# Side-chain swaps in a nanobody against the copper chaperone PCu(A)C

The target was the copper chaperone PCu(A)C from Bacteria candidate phyla.

Target sequence: MITRRAALAALMLVATGCVHYPSVMDVGGVRLRTENGRAVREGDRARVVFDVVSTGKYGDVITGVFAPVAKEAQLVDATGAPLARYEVPGAATVKFVPDGPHVVLTGLRALTPRETFILTLQFERSGGIGVVTVVE

Starting nanobody, numbered sequentially along the chain: EVQLQASGGGLVQPGGSLRLSCAASGITLSSYFMSWYRQAPGKQREVVATILRNGIALYQDSVEGRFTISRDMAKNTVYLQMNSLKPEDTAVYFCNAENPSPSWQPYWGQGTQVTVSS

Predicted starting complex, target first:
């Protein structure tokens, strides 16, 4: 399982010809990790399923998805319709599953059973969070 | 021709540190997902860390907080700083480059052995 680096709005200092004003985020209120990442191959595409475990007081929002093994990665709902954003509430586990939200990869290179890669979930507050993904 | 040359492995005691290097030629690092993988004897090769094209670093859970992937664009080199090493980190480590396109294939370096034992 891949844990994430907390997104840190840089604190910028002041003064002479260059002002750095850091945006202080309450990163203490968001805690995310992922588990159980699996990619199921379906012809020239793959579905990626996983769990996002949110143990912080506040939630976060997935705004993008990337994979090193696919030209395109798309977050979708249970019907396969694209989702541009997906909220992960605080104090919750969200399961990304074939009959719920999940990720579809297209433009794949050949994937070997049991190979692994890190799928990136881009979060609005936390930045990039990895999903260690095993190809079935 | 793309070449990835991994080095820096060795024998260390538990709790020790090593820095692996992957010198790249034939690619521009910022155009690739660069990863370190490892393979222990009798086991599947597994991803350890990936640095995205924009520089964001991602890690396997078992190494988060202990390992750091980074890159030096001037030297065209990717690093894996490995701290607080454990016997379970013993493996051959491989450097990998991917740039998804309609007909790409992954590039792999030769492995460098890391052994953590008392």
């Amino acid at each position: 399982m891949i844990t994430r680096r907390a997104a840190l709005a840089a604190l910028m200092l002041v003064a002479t010809g260059c002002v750095h004003y850091p945006s202080v985020m309450d990163v203490g209120g968001v805690r995310l990790r992922t588990e159980n990442g699996r990619a199921v191959r379906e012809g020239d595409r793959a579905r990626v399923v996983f769990d996002v475990v949110s143990t912080g007081k506040y939630g976060d929002v997935i705004t993008g998805v990337f994979a090193p093994v696919a030209k395109e990665a798309q977050l979708v709902d249970a019907t396969g319709a694209p989702l541009a954003r997906y909220e992960v509430p605080g104090a919750a586990t969200v399961k990304f599953v074939p009959d719920g939200p999940h990720v579809v990869l297209t433009g794949l290179r050949a994937l070997t059973p049991r190979e692994t890669f890190i799928l990136t979930l881009q979060f609005e507050r936390s930045g990039g969070i990895g999903v260690v993904t095993v190809v079935e | 021709e793309v070449q990835l040359q991994a080095s820096g492995g060795g024998l260390v005691q538990p709790g020790g540190s090593l820095r692996l290097s992957c010198a790249a030629s034939g690619i521009t690092l910022s155009s690739y997902f660069m990863s370190w993988y490892r393979q222990a004897p009798g086991k599947q090769r597994e991803v350890v860390a990936t640095i995205l094209r924009n520089g964001i670093a991602l890690y396997q859970d078992s190494v988060e907080g202990r390992f750091t992937i980074s890159r030096d664009m001037a030297k065209n080199t990717v690093y894996l700083q490995m701290n607080s090493l454990k016997p379970e980190d013993t493996a051959v480590y491989f450097c990998n480059a991917e740039n998804p396109s309609p007909s790409w294939q992954p590039y792999w370096g030769q492995g460098t052995q890391v052994t953590v034992s008392s």

All structures and outcomes described here were computed predictions, and none was tested by experiment.

1. The first candidate carried three swaps: I to R at position 56, P to G at position 102 and W to G at position 104. It was predicted to bind far worse than its parent, the starting nanobody. In the parent, W104 of CDR3 lay against the target's V69, L108 and R109. I56 of CDR2 only grazed target Q122 and G128, as P102 did target K71. The candidate could not be placed reliably on the target. Losing the broad tryptophan ring and loosening the loop with glycines were plausible causes, but the swaps could not be judged separately, and none was kept.

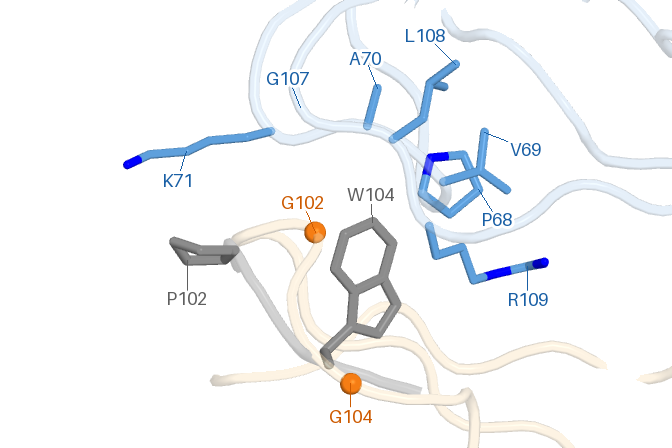
W to G at position 104 and P to G at position 102, overlaid on the parent's pose, with old side chains in gray, new ones in orange and target residues, including V69, K71, L108 and R109, in blue. Here and below, any dashes link polar atoms that lie close in one sampled model; a bond that most other predictions lack is treated as absent in the text.

2. Swapping F to I at position 33, T to K at position 50 and L to F at position 52 was expected to hurt binding. F33 of CDR1 had rested on the target's A67 and P68, while T50 and L52 of CDR2 had met target I118 and T120, respectively. The candidate adopted another pose, with I33 making no lasting contact, K50 against target S126 and F52 against target R125. A long, charged lysine may have suited the nonpolar I118 poorly, and isoleucine lacked the flat ring that stacks well on proline. The parent was retained.

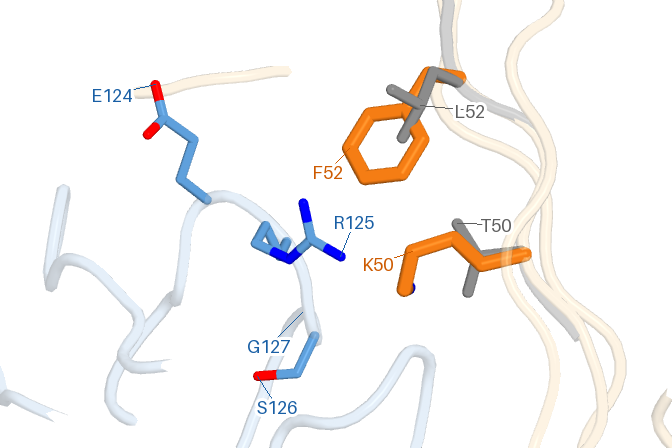
T to K at position 50 and L to F at position 52 near target E124, R125, S126 and G127, with the parent overlaid on the candidate's pose.

3. A single swap in CDR3, S to G at position 103, was predicted to boost binding. Neither residue kept in contact with the target, so contacts at this position did not explain the gain. Glycine can adopt backbone angles that are unfavorable for other residues, and it may have let the loop settle more comfortably. This candidate became the parent.

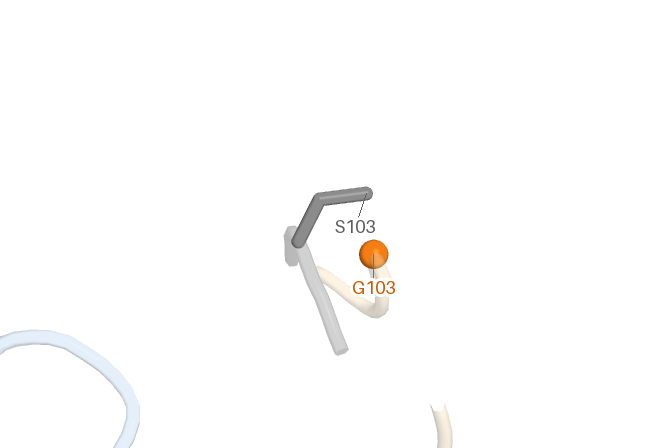
S to G at position 103, with no target residue near enough to be drawn.

4. The next candidate combined L to A at position 52, W to R at position 104 and P to L at position 106. It was expected to be a much weaker binder. In the parent, L52 touched target T120, P106 lay against target R109, and W104 spread over target V69, A70, G107, L108 and R109. No dependable pose emerged to show what replaced these contacts. Alanine offered less nonpolar surface, arginine brought a positive charge near R109, and leucine removed proline's restraint on the backbone, but this candidate alone could not show which mattered. It was discarded.

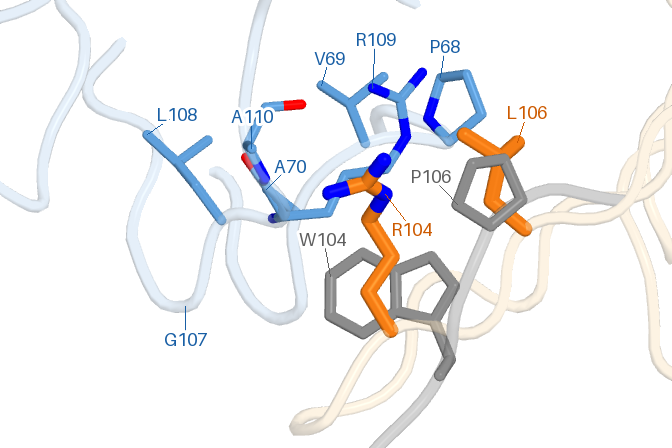
W to R at position 104 and P to L at position 106, overlaid on the parent's pose beside target V69, A70, L108 and R109.

5. With G to N at position 55, in CDR2, the modelled interaction got weaker. This position had no persistent contact with the target before or after the swap, which left the loss without a direct explanation. One possibility was that glycine helped the CDR2 turn hold its neighbors in place. G55 stayed.

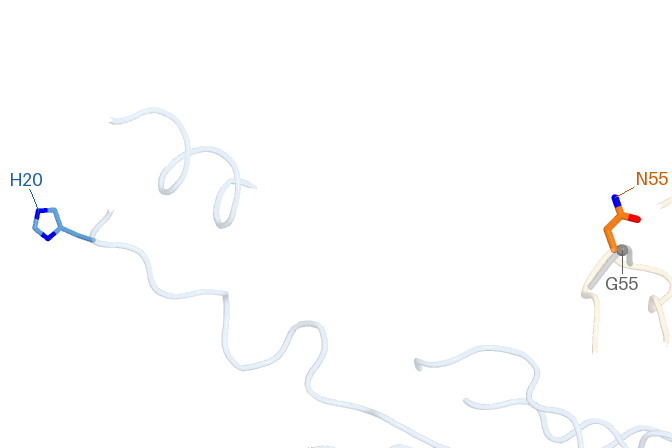
G to N at position 55, shown with target H20.

6. Swapping E to Q at position 98 was predicted to diminish binding greatly. E98, in CDR3, had pressed against the target's P68 and R109 and formed a salt bridge with R109. With glutamine there, the nanobody had no well-defined position on the target. Glutamine is almost the same size and shape as glutamate but is neutral, so this lone swap suggested that the negative charge facing R109 was central to the interface. The parent kept E98.

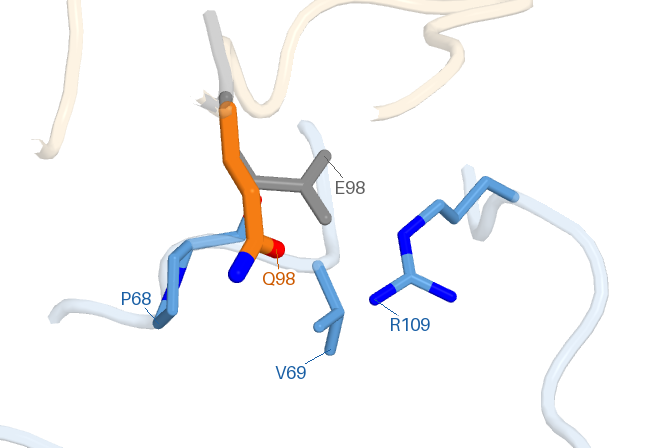
E to Q at position 98, overlaid on the parent's pose beside target P68, V69 and R109.

7. This candidate carried L to A at position 52, P to E at position 102 and W to R at position 104. It was predicted to bind better. The pose shifted, and the swapped residues all gave up contact: A52 no longer reached target T120, E102 lost proline's light touch on target K71, and R104 only brushed target R109. Elsewhere in the nanobody, I56 settled onto target G128 and P100 left K71. These contacts did not clearly account for the gain, although glutamate may have offered a longer-range attraction to K71.

Candidate 4 had made the same swaps at positions 52 and 104 in the same parent. The difference in outcome therefore lay in keeping P106, adding E102, or both. The result also showed that W104 was replaceable in this setting despite its broad contacts. All three swaps joined G103 in the new parent.

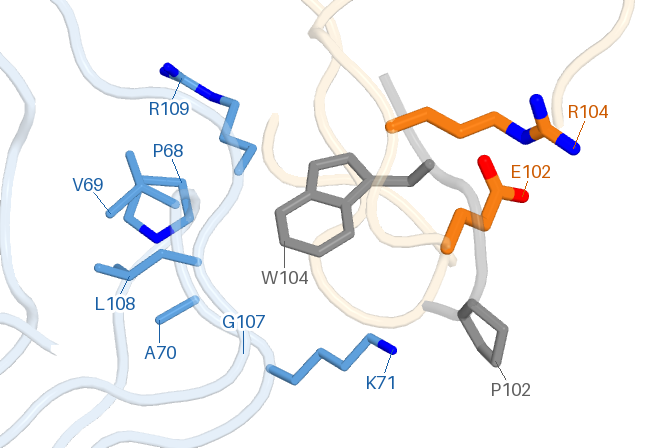
W to R at position 104 and P to E at position 102, near target V69, A70, K71, L108 and R109.

8. Swaps of T to F at position 50, L to P at position 58 and S to N at position 101 were together expected to give a weaker binder. F50 kept threonine's contact with target I118 and also reached target F66 and P68. The nanobody's F33, A52 and I56 gained contact with F66 too, although F33 lost target A67. L58 had covered target I118, T120, I129 and G130, whereas P58 retained only I118 and G130. N101, like the serine, merely skimmed target K71. The new packing around F66 may have failed to repay the loss of leucine, especially as proline tends to disturb a strand. The parent was unchanged.

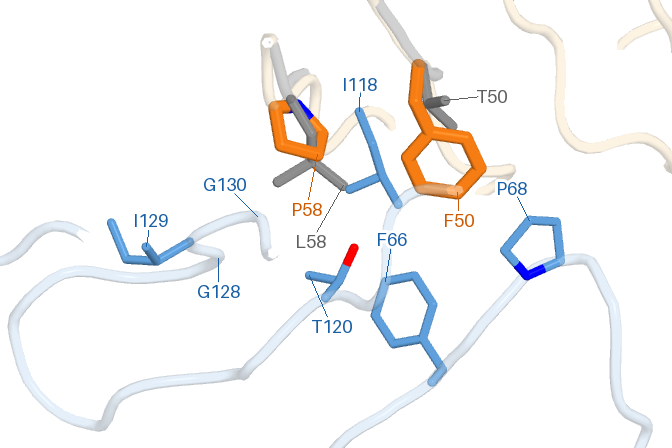
L to P at position 58 and T to F at position 50, with target F66, P68, I118, T120, I129 and G130.

9. Three swaps were made in CDR3: E to D at position 98, P to Y at position 100 and P to E at position 106. The modelled interaction became far weaker. In the parent, E98 and P106 both met target R109, and P100 fitted against target P68 and A70. The candidate gave no trustworthy pose. Aspartate kept the charge but may have been too short for the salt bridge, while replacing both prolines may have cost the loop its shape. None of the swaps was carried forward.

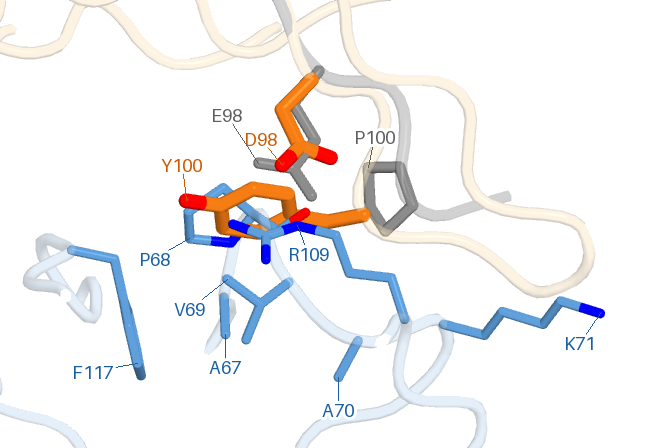
P to Y at position 100 and E to D at position 98, overlaid on the parent's pose near target P68, A70, K71 and R109.

10. A candidate with I to R at position 56, L to F at position 58 and E to N at position 98 was predicted to bind much worse. The parent's I56 had rested on target G128, beside the strand surface covered by L58. The candidate's placement was too uncertain for new contacts to be read. Asparagine removed the charge facing target R109, which by analogy with candidate 6 could have been enough to explain the loss. Little could thus be concluded about R56 or F58, and the parent stood.

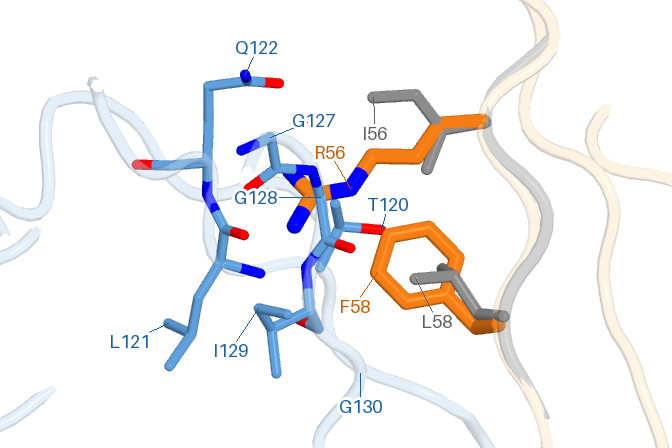
L to F at position 58 and I to R at position 56, overlaid on the parent's pose beside target T120, Q122, G128, I129 and G130.

11. Swapping A to S at position 52, R to P at position 53 and G to S at position 103 left predicted binding about the same. None of these residues, old or new, held a contact with the target, although the nanobody's P100 gained one with target V69. The return of serine to position 103 without evident cost suggested that glycine's earlier advantage depended on the surrounding loop, or that the accompanying swaps offset its loss. The parent was kept.

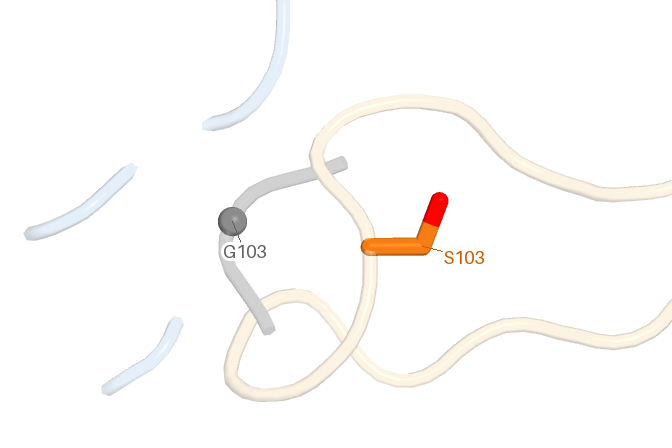
G to S at position 103, with the parent overlaid on the candidate's pose and no target residue near enough to be drawn.

12. The swap of L to D at position 29 was expected neither to help nor to hurt appreciably. This CDR1 position did not engage the target with either side chain. That probably explained why so sharp a change in chemistry, from nonpolar to charged, made so little difference. The swap was not adopted.

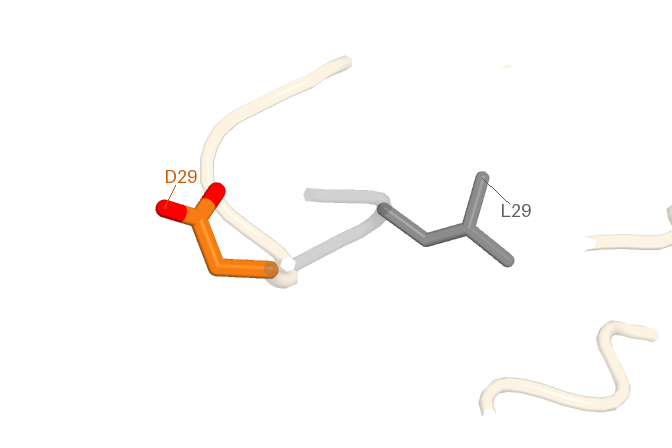
L to D at position 29, with no target residue close enough to appear.

13. The next candidate joined L to F at position 58, E to N at position 98 and P to E at position 106. These swaps were predicted to diminish binding severely. They altered the leucine lying across the target's strands along with both close partners of target R109, and no convincing pose was found. As in candidates 6 and 10, loss of the E98 salt bridge was a likely cause. A new glutamate at position 106 evidently did not make up for the combined changes, and the parent remained in place.

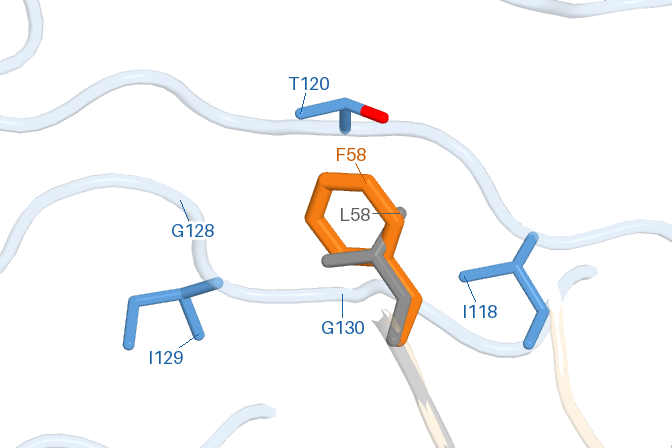
L to F at position 58, overlaid on the parent's pose with target I118, T120, G128, I129 and G130.

14. With T to W at position 50, I to S at position 56 and P to Y at position 100, the nanobody was expected to be a far weaker binder. In the parent, T50 met target I118, I56 met target G128, and P100 met target P68 and A70. The candidate's binding position could not be established. The large aromatic side chains may have crowded sites that suited compact ones, and serine offered less nonpolar surface than isoleucine, but no single swap could be blamed. All three were dropped.

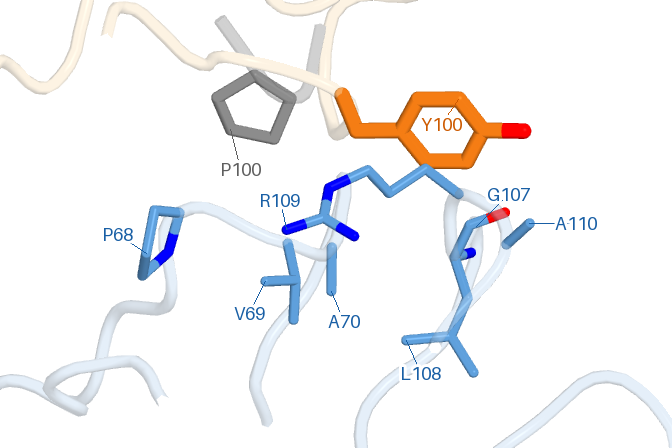
P to Y at position 100, overlaid on the parent's pose near target P68, V69, A70 and R109.

15. On its own, P to L at position 100 was predicted to make binding far worse. Proline had nestled against the target's P68 and A70. Leucine kept A70 and reached target K71 but lost P68. Since both side chains are nonpolar, the result pointed to proline's compact ring, its restraint of the CDR3 backbone, or both. It also made the loss of P100 a plausible contributor in candidates 9 and 14. The parent kept its proline.

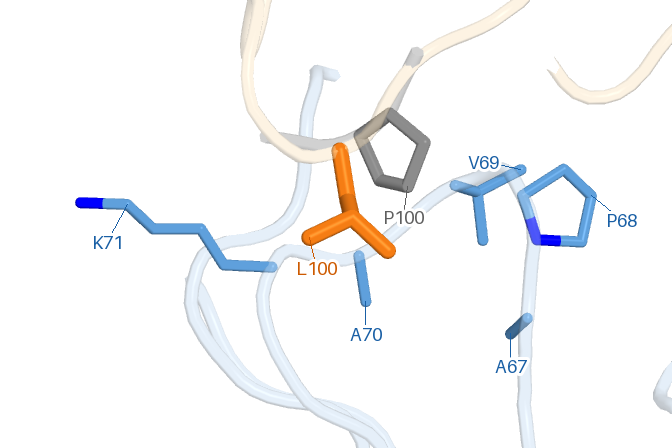
P to L at position 100, beside target A67, P68, V69, A70 and K71.

The best design overall was candidate 7, which was predicted to bind far better than the starting nanobody and had a confidently modelled interface. It carried L to A at position 52, P to E at position 102, S to G at position 103 and W to R at position 104.

Final sequence: EVQLQASGGGLVQPGGSLRLSCAASGITLSSYFMSWYRQAPGKQREVVATIARNGIALYQDSVEGRFTISRDMAKNTVYLQMNSLKPEDTAVYFCNAENPSEGRQPYWGQGTQVTVSS

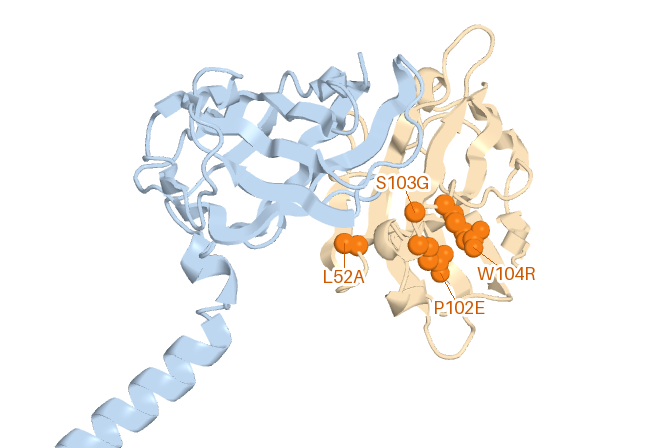
The whole final complex, with the target in pale blue, the nanobody in pale orange and the side chains that differ from the start as orange spheres.

Against this target, the predictions favored a binder that engaged both the loops around P68 and R109 and the neighboring strands. The clearest preferences, each supported by a lone swap, were for glutamate at nanobody position 98 to pair with target R109 and proline at position 100 to fit against target P68 and A70. Evidence from combined swaps, and so less certain, favored an aromatic F33 on target A67 and P68, P106 against R109, a small T50 on target I118, and aliphatic I56 and L58 along the strands at target I118, T120 and G128 to G130.

The framework supplied further contacts that were never varied. Its Y37 hydrogen-bonded to the backbone of target T116, and V47 made a backbone hydrogen bond to T116 while lying along T116 to I118. Its Q44 and Q60 met target R114 and V132, respectively.

The predictions disfavored neutralizing position 98, replacing P100 and swapping G55 for asparagine, as well as combinations that put bulky residues at position 50 or replaced L58 or P106. The predicted gains came from positions 52 and 102 to 104, which ended with little or no target contact, while the salt bridge and the compact nonpolar contacts around it were preserved.